Biochemist: The target is a bacterial SnoaL-like domain-containing protein: MKRKEFIRQLLRCVDARDAGTFLAFLSNDVTFRFGNSEAVRGKAEVHTVVDLFFQSIRSLRHDILEQWEQGDASICHGLVTYTRVDSSTLTVPFANIFNFKDELISEYYIFADVSELHKAPQLAHPTK

The starting minibinder, our first reference, is: SEEERRNFRAVAEIERGLDGVAADLADPSSDLDDIQEARVDLFRAIMALPDTPLMNPARERNMRRLIPLARQLRARFAQ

The two are predicted to dock like this:
Amino acid sequence: MKRKEFIRQLLRCVDARDAGTFLAFLSNDVTFRFGNSEAVRGKAEVHTVVDLFFQSIRSLRHDILEQWEQGDASICHGLVTYTRVDSSTLTVPFANIFNFKDELISEYYIFADVSELHKAPQLAHPTK
Amino acid sequence: SEEERRNFRAVAEIERGLDGVAADLADPSSDLDDIQEARVDLFRAIMALPDTPLMNPARERNMRRLIPLARQLRARFAQ
């Protein structure tokens, strides 16, 4: 089974912030949830929310510590480091639960405490 | 509390910002890069609200507003 490598490749696409290639890992009817956010369904919705997130940070990098598989379920955990637009960083533990439908991911649950990732910015106004 | 008042002021600012992005998207003369900057700041502001039962309805409600605006903005860039 090559699912551990499939997931590592998926996270490399995430670390490259390559939403287009990332979507190819997902089934058309995927369910996706990030932390405590409301789950979204379907590739188009996932594309939108993932782009919103990628555009809010400077970069991210996953360091996988362990991976497990049971049937169509796969789990990984490790550390994720986010670089904010001000170049500061946040490193937190993460866990991902994946469920496969055939060769594609049909359920993708991300568990990470990102409560300290974003600071309230001054909201932009037109200025002259 | 003081924290609660600060958080609800932040929600009001987010809602005004969403109104502003929607208005700017309706204006063909608007600078799309300025709208994109505002959209990114709104996403950060929404995600900066505390992740608590008290504030999660405001986080979810405002994200539901932001998503279709982000789709509109992406379509405008493709034109």

Structural biologist: All structures and binding effects here are model predictions, and experiments might show otherwise.

Biochemist: Is V40Q a neutral change as far as binding goes?

Structural biologist: No, it's predicted to be detrimental. V40, on the binder's second helix, rests against target Q55. With glutamine, no reliable binding arrangement emerges, suggesting that this spot prefers a compact, nonpolar side chain.

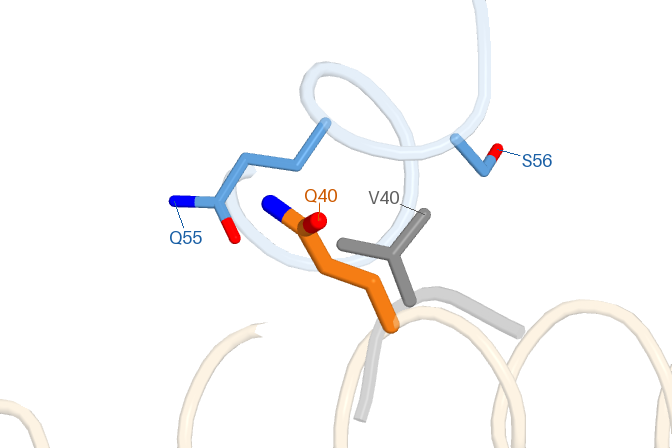
V40Q beside target Q55 and S56, with the old side chain gray, the new one orange and target residues blue. Here and below, any dashes link polar atoms that lie close in one sampled model; the text counts only contacts that most of the models share.

Biochemist: What does M47T with D51H do to binding?

Structural biologist: It weakens predicted binding. Binder M47, in helix 2, lies against target H118, while binder D51, in the following loop, hydrogen-bonds to target N36. The variant's placement is uncertain, and either the shorter threonine or the bulkier histidine could be responsible.

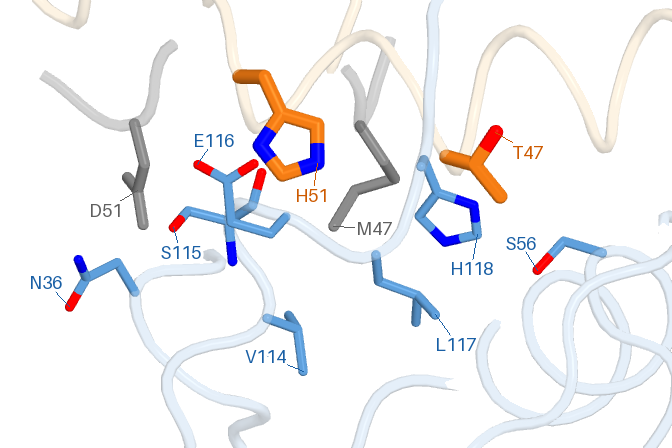
M47T and D51H overlaid on the reference pose, near target N36 and H118.

Biochemist: Does the A38K, P53D variant lose affinity for the target?

Structural biologist: Yes, predicted affinity is lost. Neither binder residue, A38 in helix 2 or P53 in the loop, touches the target consistently. With both charges added, no clear docking emerges, which the contacts don't explain.

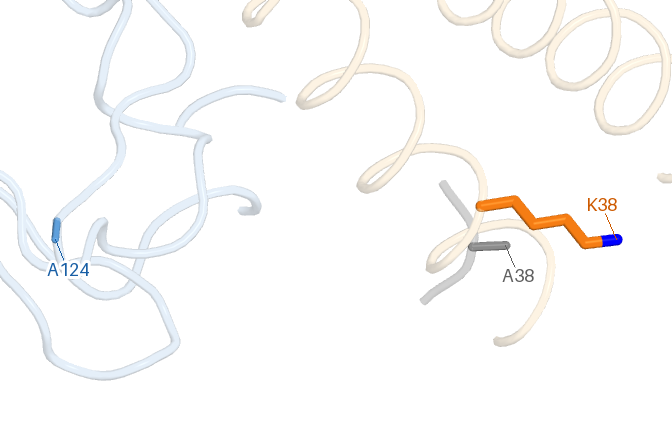
A38K near target A124.

Biochemist: Does I14E outperform the reference at binding?

Structural biologist: No, it's predicted to underperform. I14, in the binder's first helix, only grazes target L123, yet the glutamate variant finds no dependable fit. Perhaps a charge here disturbs the binder's own helix packing.

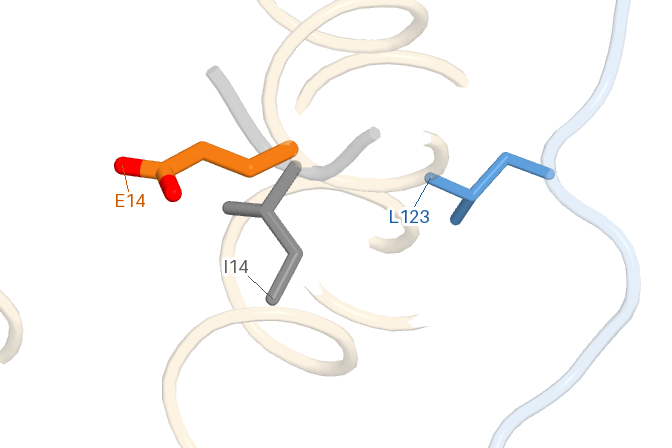
I14E overlaid on the reference pose, near target L123.

Biochemist: Say what R44Y does to the interaction with the target.

Structural biologist: It loosens the modelled interaction. From binder helix 2, R44 hydrogen-bonds to the backbone of target S56 and lies against S56, V85, H118 and P121. Tyrosine leaves the docking unresolved, possibly because a rigid ring fits poorly there.

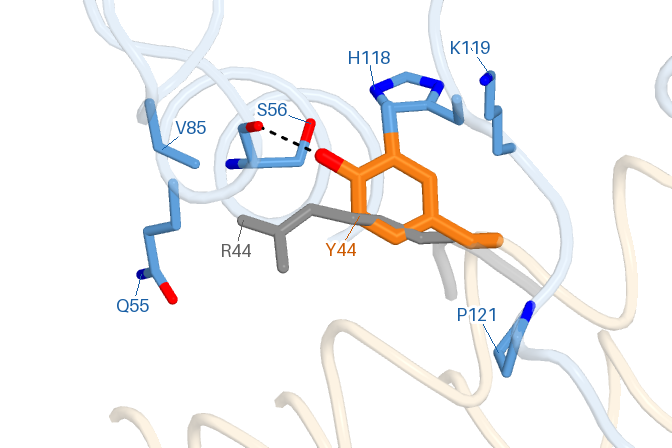
R44Y among target S56, V85, H118 and P121.

Biochemist: Does R44Y with M47H sacrifice binding strength?

Structural biologist: Yes, predicted strength is sacrificed. Both original binder residues touch target H118, and with rings at these neighboring helical turns, no convincing complex forms. Histidine doesn't rescue the tyrosine, though its own effect is unclear.

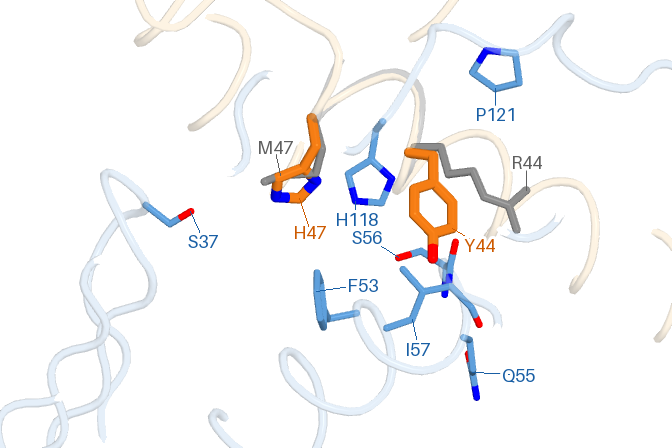
R44Y and M47H overlaid on the reference pose, near target S56, H118 and P121.

Biochemist: Is R44L neutral for binding?

Structural biologist: No, it's computed to be detrimental, with no trustworthy placement. Leucine is branched and nonpolar, so it can neither follow arginine's path toward target H118 and P121 nor hydrogen-bond to S56. This variant alone can't separate shape from chemistry.

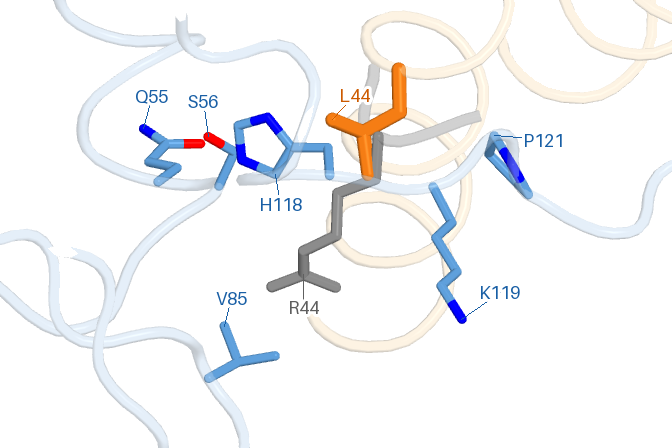
R44L among target S56, V85, H118 and P121.

Biochemist: What does D41Y do to binding?

Structural biologist: It weakens binding in the model. Binder D41, in helix 2, sits against target P121. Aromatic rings often stack well on proline, but this variant has no well-defined fit, so the ring may be too large here.

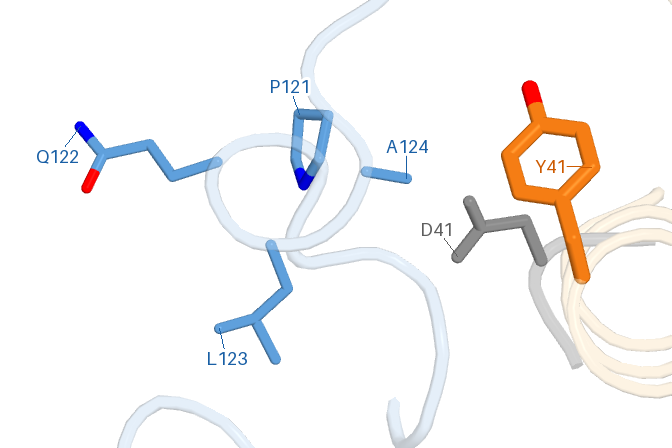
D41Y beside target P121 and L123.

Biochemist: Does the R44M variant lose affinity?

Structural biologist: No, predicted affinity is about preserved. Methionine still touches target S56, H118 and P121, though the backbone hydrogen bond and V85 contact go, and binder A45 leaves P121. Arginine's charge and hydrogen bond therefore look dispensable; a flexible, unbranched chain may fit more easily than leucine or tyrosine. Without a gain, the reference keeps R44.

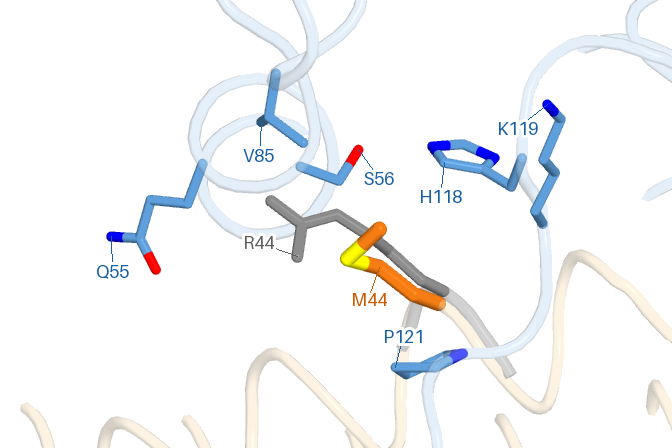
R44M among target S56, V85, H118 and P121.

Biochemist: Does L42K outperform the reference?

Structural biologist: No, it underperforms in the prediction. Binder L42, in helix 2, makes a hydrophobic contact with target L123. Lysine leaves the binding mode in doubt, plausibly because its charge suits a leucine neighbor poorly.

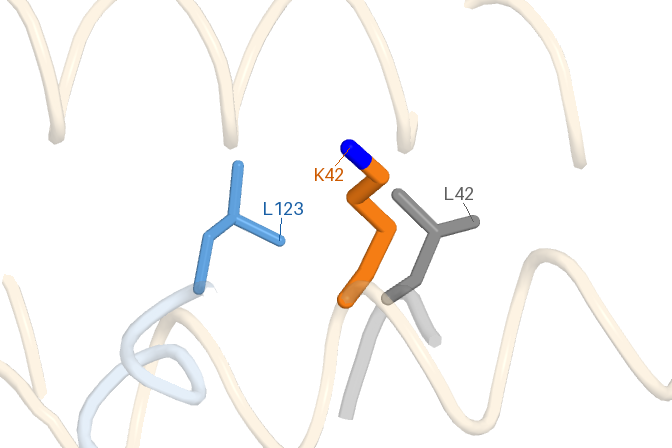
L42K beside target L123.

Biochemist: Say what A48K does to the interaction.

Structural biologist: It's expected to loosen it. Binder A48, late in helix 2, nestles against target H118, K119 and A120. The lysine variant has no settled position; crowding or repulsion from K119 could be why.

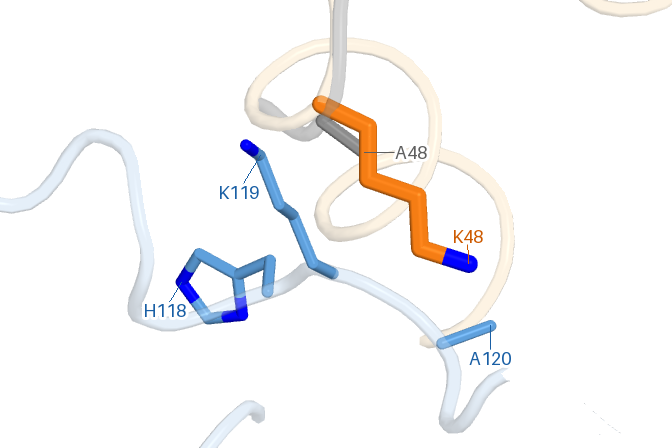
A48K against target H118, K119 and A120.

Biochemist: Does R64I sacrifice binding strength?

Structural biologist: Yes, modelled strength drops. R64, on the binder's third helix, lies along target E38 and forms a salt bridge with it. Isoleucine can't pair with that charge, which may be why the docking becomes uncertain.

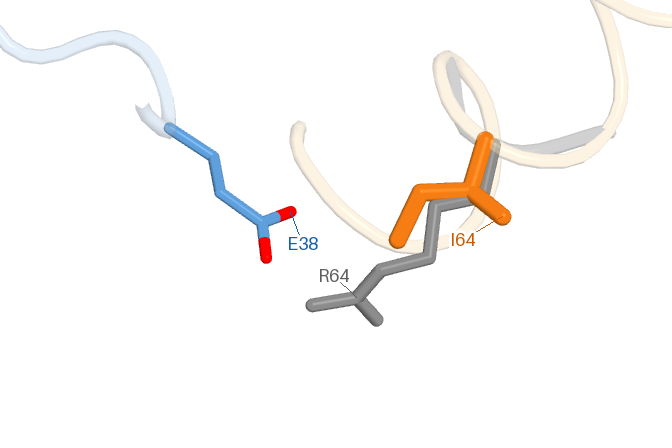
R64I overlaid on the reference pose, near target E38.

Biochemist: Is Q36H with R44Y a neutral change for binding?

Structural biologist: Yes, roughly neutral by prediction, so the reference stays. The binder sits differently, though. Its helix 2 residue 36 trades a hydrogen bond to target Q55 for contact with S56 and V85, while Y44 leaves those two and hydrogen-bonds to H118. Since R44Y alone fares worse, Q36H seems to compensate, perhaps by allowing a pose that accommodates the ring.

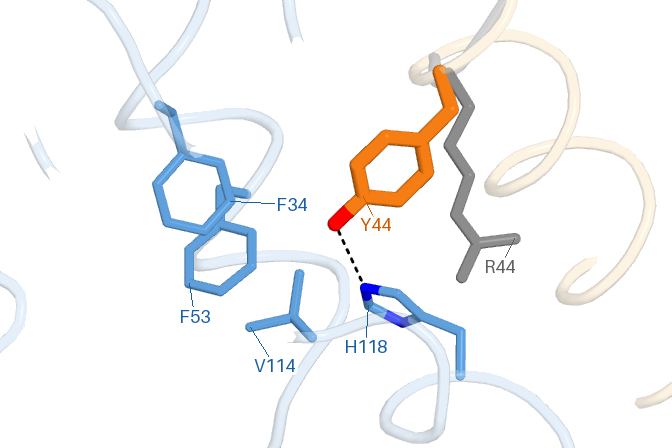
R44Y with the old binder overlaid on the new pose, near target F34, F53, V114 and H118.

Biochemist: What does R74E do to binding?

Structural biologist: It greatly strengthens predicted binding, and this variant becomes the reference. Binder R74, in helix 3, hydrogen-bonds to target T48 and forms a salt bridge with target D51. Glutamate keeps the T48 bond but puts like charges close together. Elsewhere, binder V40 gains contact with target S56, binder Q36 loses its bond to Q55, and binder R44 and A45 leave P121. The binder may settle slightly differently, but these contacts don't explain so large a gain.

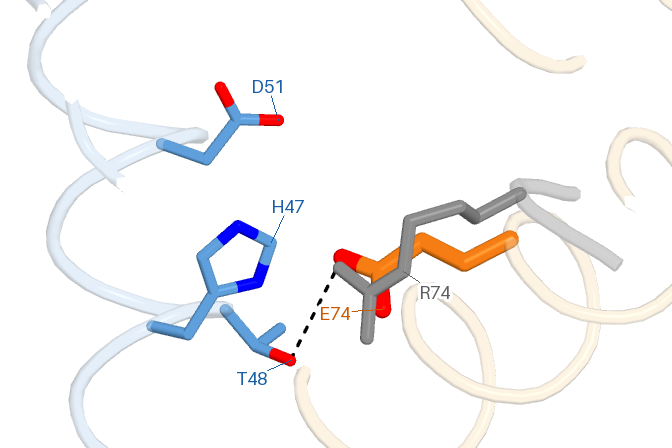
R74E near target H47, T48 and D51.

Biochemist: Does the V11I, R39E variant lose affinity?

Structural biologist: No, it gains predicted affinity, and both mutations carry forward. Binder position 11, in helix 1, has no consistent target contact either way. In helix 2, R39 lies against target L52 and hydrogen-bonds to Q55, whereas E39 just brushes L52. Binder Q36 regains its bond to Q55, and binder R44 leaves V85. That restored bond may help, but neither mutation can be credited separately.

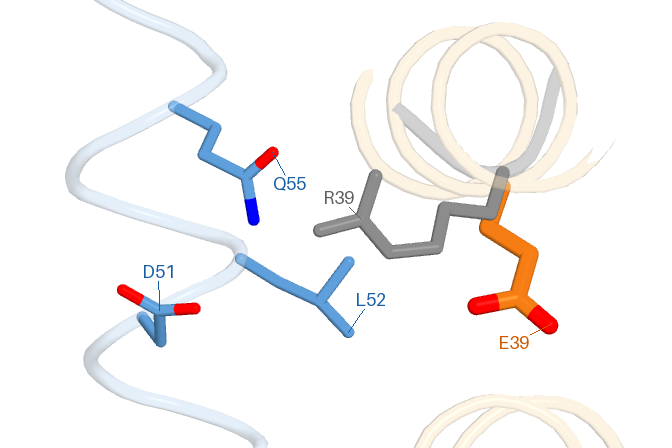
R39E near target D51, L52 and Q55.

Biochemist: Does R6F with R64Y outperform this reference?

Structural biologist: No, it's computed to underperform. In binder helix 1, R6 touches target L123, a contact phenylalanine doesn't keep. Binder Y64 lies against target E38 and hydrogen-bonds to the backbone of target A39, but the salt bridge is gone. That echoes R64I, although R6F could contribute too.

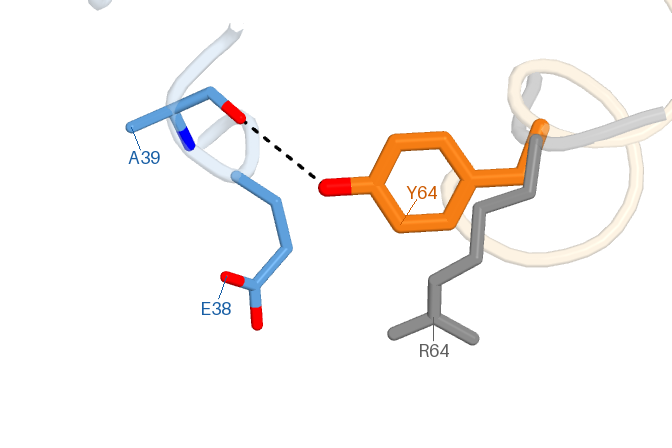
R64Y beside target E38 and A39.

Biochemist: Say what R44A with E60D does to the interaction.

Structural biologist: It tightens the predicted interaction, and both mutations are kept. Binder A44 still touches target H118 but gives up arginine's packing and hydrogen bond with S56. In helix 3, D60 remains against the like-charged target E38, as E60 does, and adds a hydrogen bond to its backbone. The shorter acid may be better placed for that bond, and alanine may avoid crowding, but their shares can't be separated.

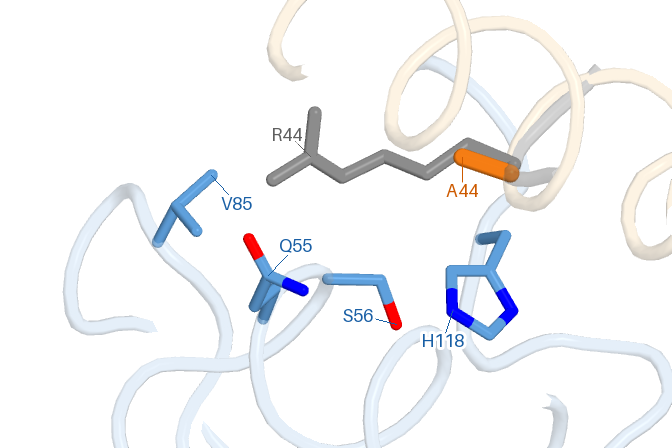
R44A near target Q55, S56, V85 and H118.

Biochemist: Which design is best overall?

Structural biologist: The one carrying V11I, R39E, R44A, E60D and R74E, with a confidently modelled interface and far better predicted binding than the start: SEEERRNFRAIAEIERGLDGVAADLADPSSDLDDIQEAEVDLFAAIMALPDTPLMNPARDRNMRRLIPLARQLEARFAQ

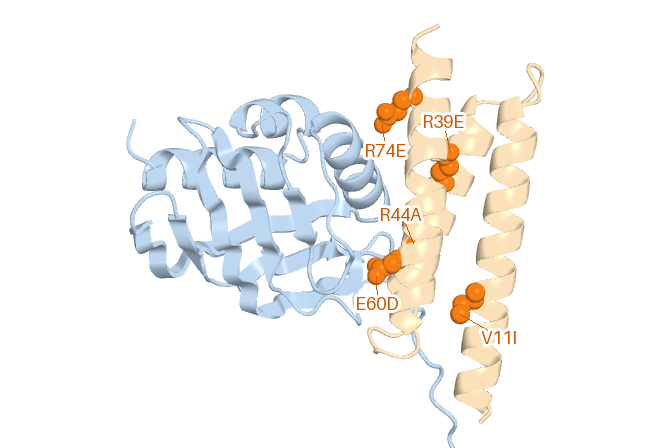
The final complex, with the target pale blue, the binder pale orange and side chains that differ from the start as orange spheres.

Biochemist: So what does this target want from a binder?

Structural biologist: The predictions favor a nonpolar center supplied by helices 2 and 3. Binder F43 meets target L52, F53 and S56; V40 meets Q55 and S56; M47 meets F34 and H118; L66 meets L52; and I67 meets E45 and V49. Beside target H118, alanine suits binder positions 44 and 48.

Around that center, they favor hydrogen bonds from binder Q36 to target Q55, binder D51 to N36, D60 to the E38 backbone and E74 to T48, plus salt bridges from binder R64 and R71 to target E38 and E45, respectively. Several of these, including F43, L66, I67 and R71, are never varied, so their roles rest on modelled contacts alone. Glutamate at 74 gives the clearest gain, a reminder that a salt bridge isn't automatically worth keeping.

On the binder, the predictions argue against glutamate at 14, glutamine at 40, tyrosine at 41, lysine at 42 or 48, leucine or tyrosine alone at 44, and giving up the arginine at 64.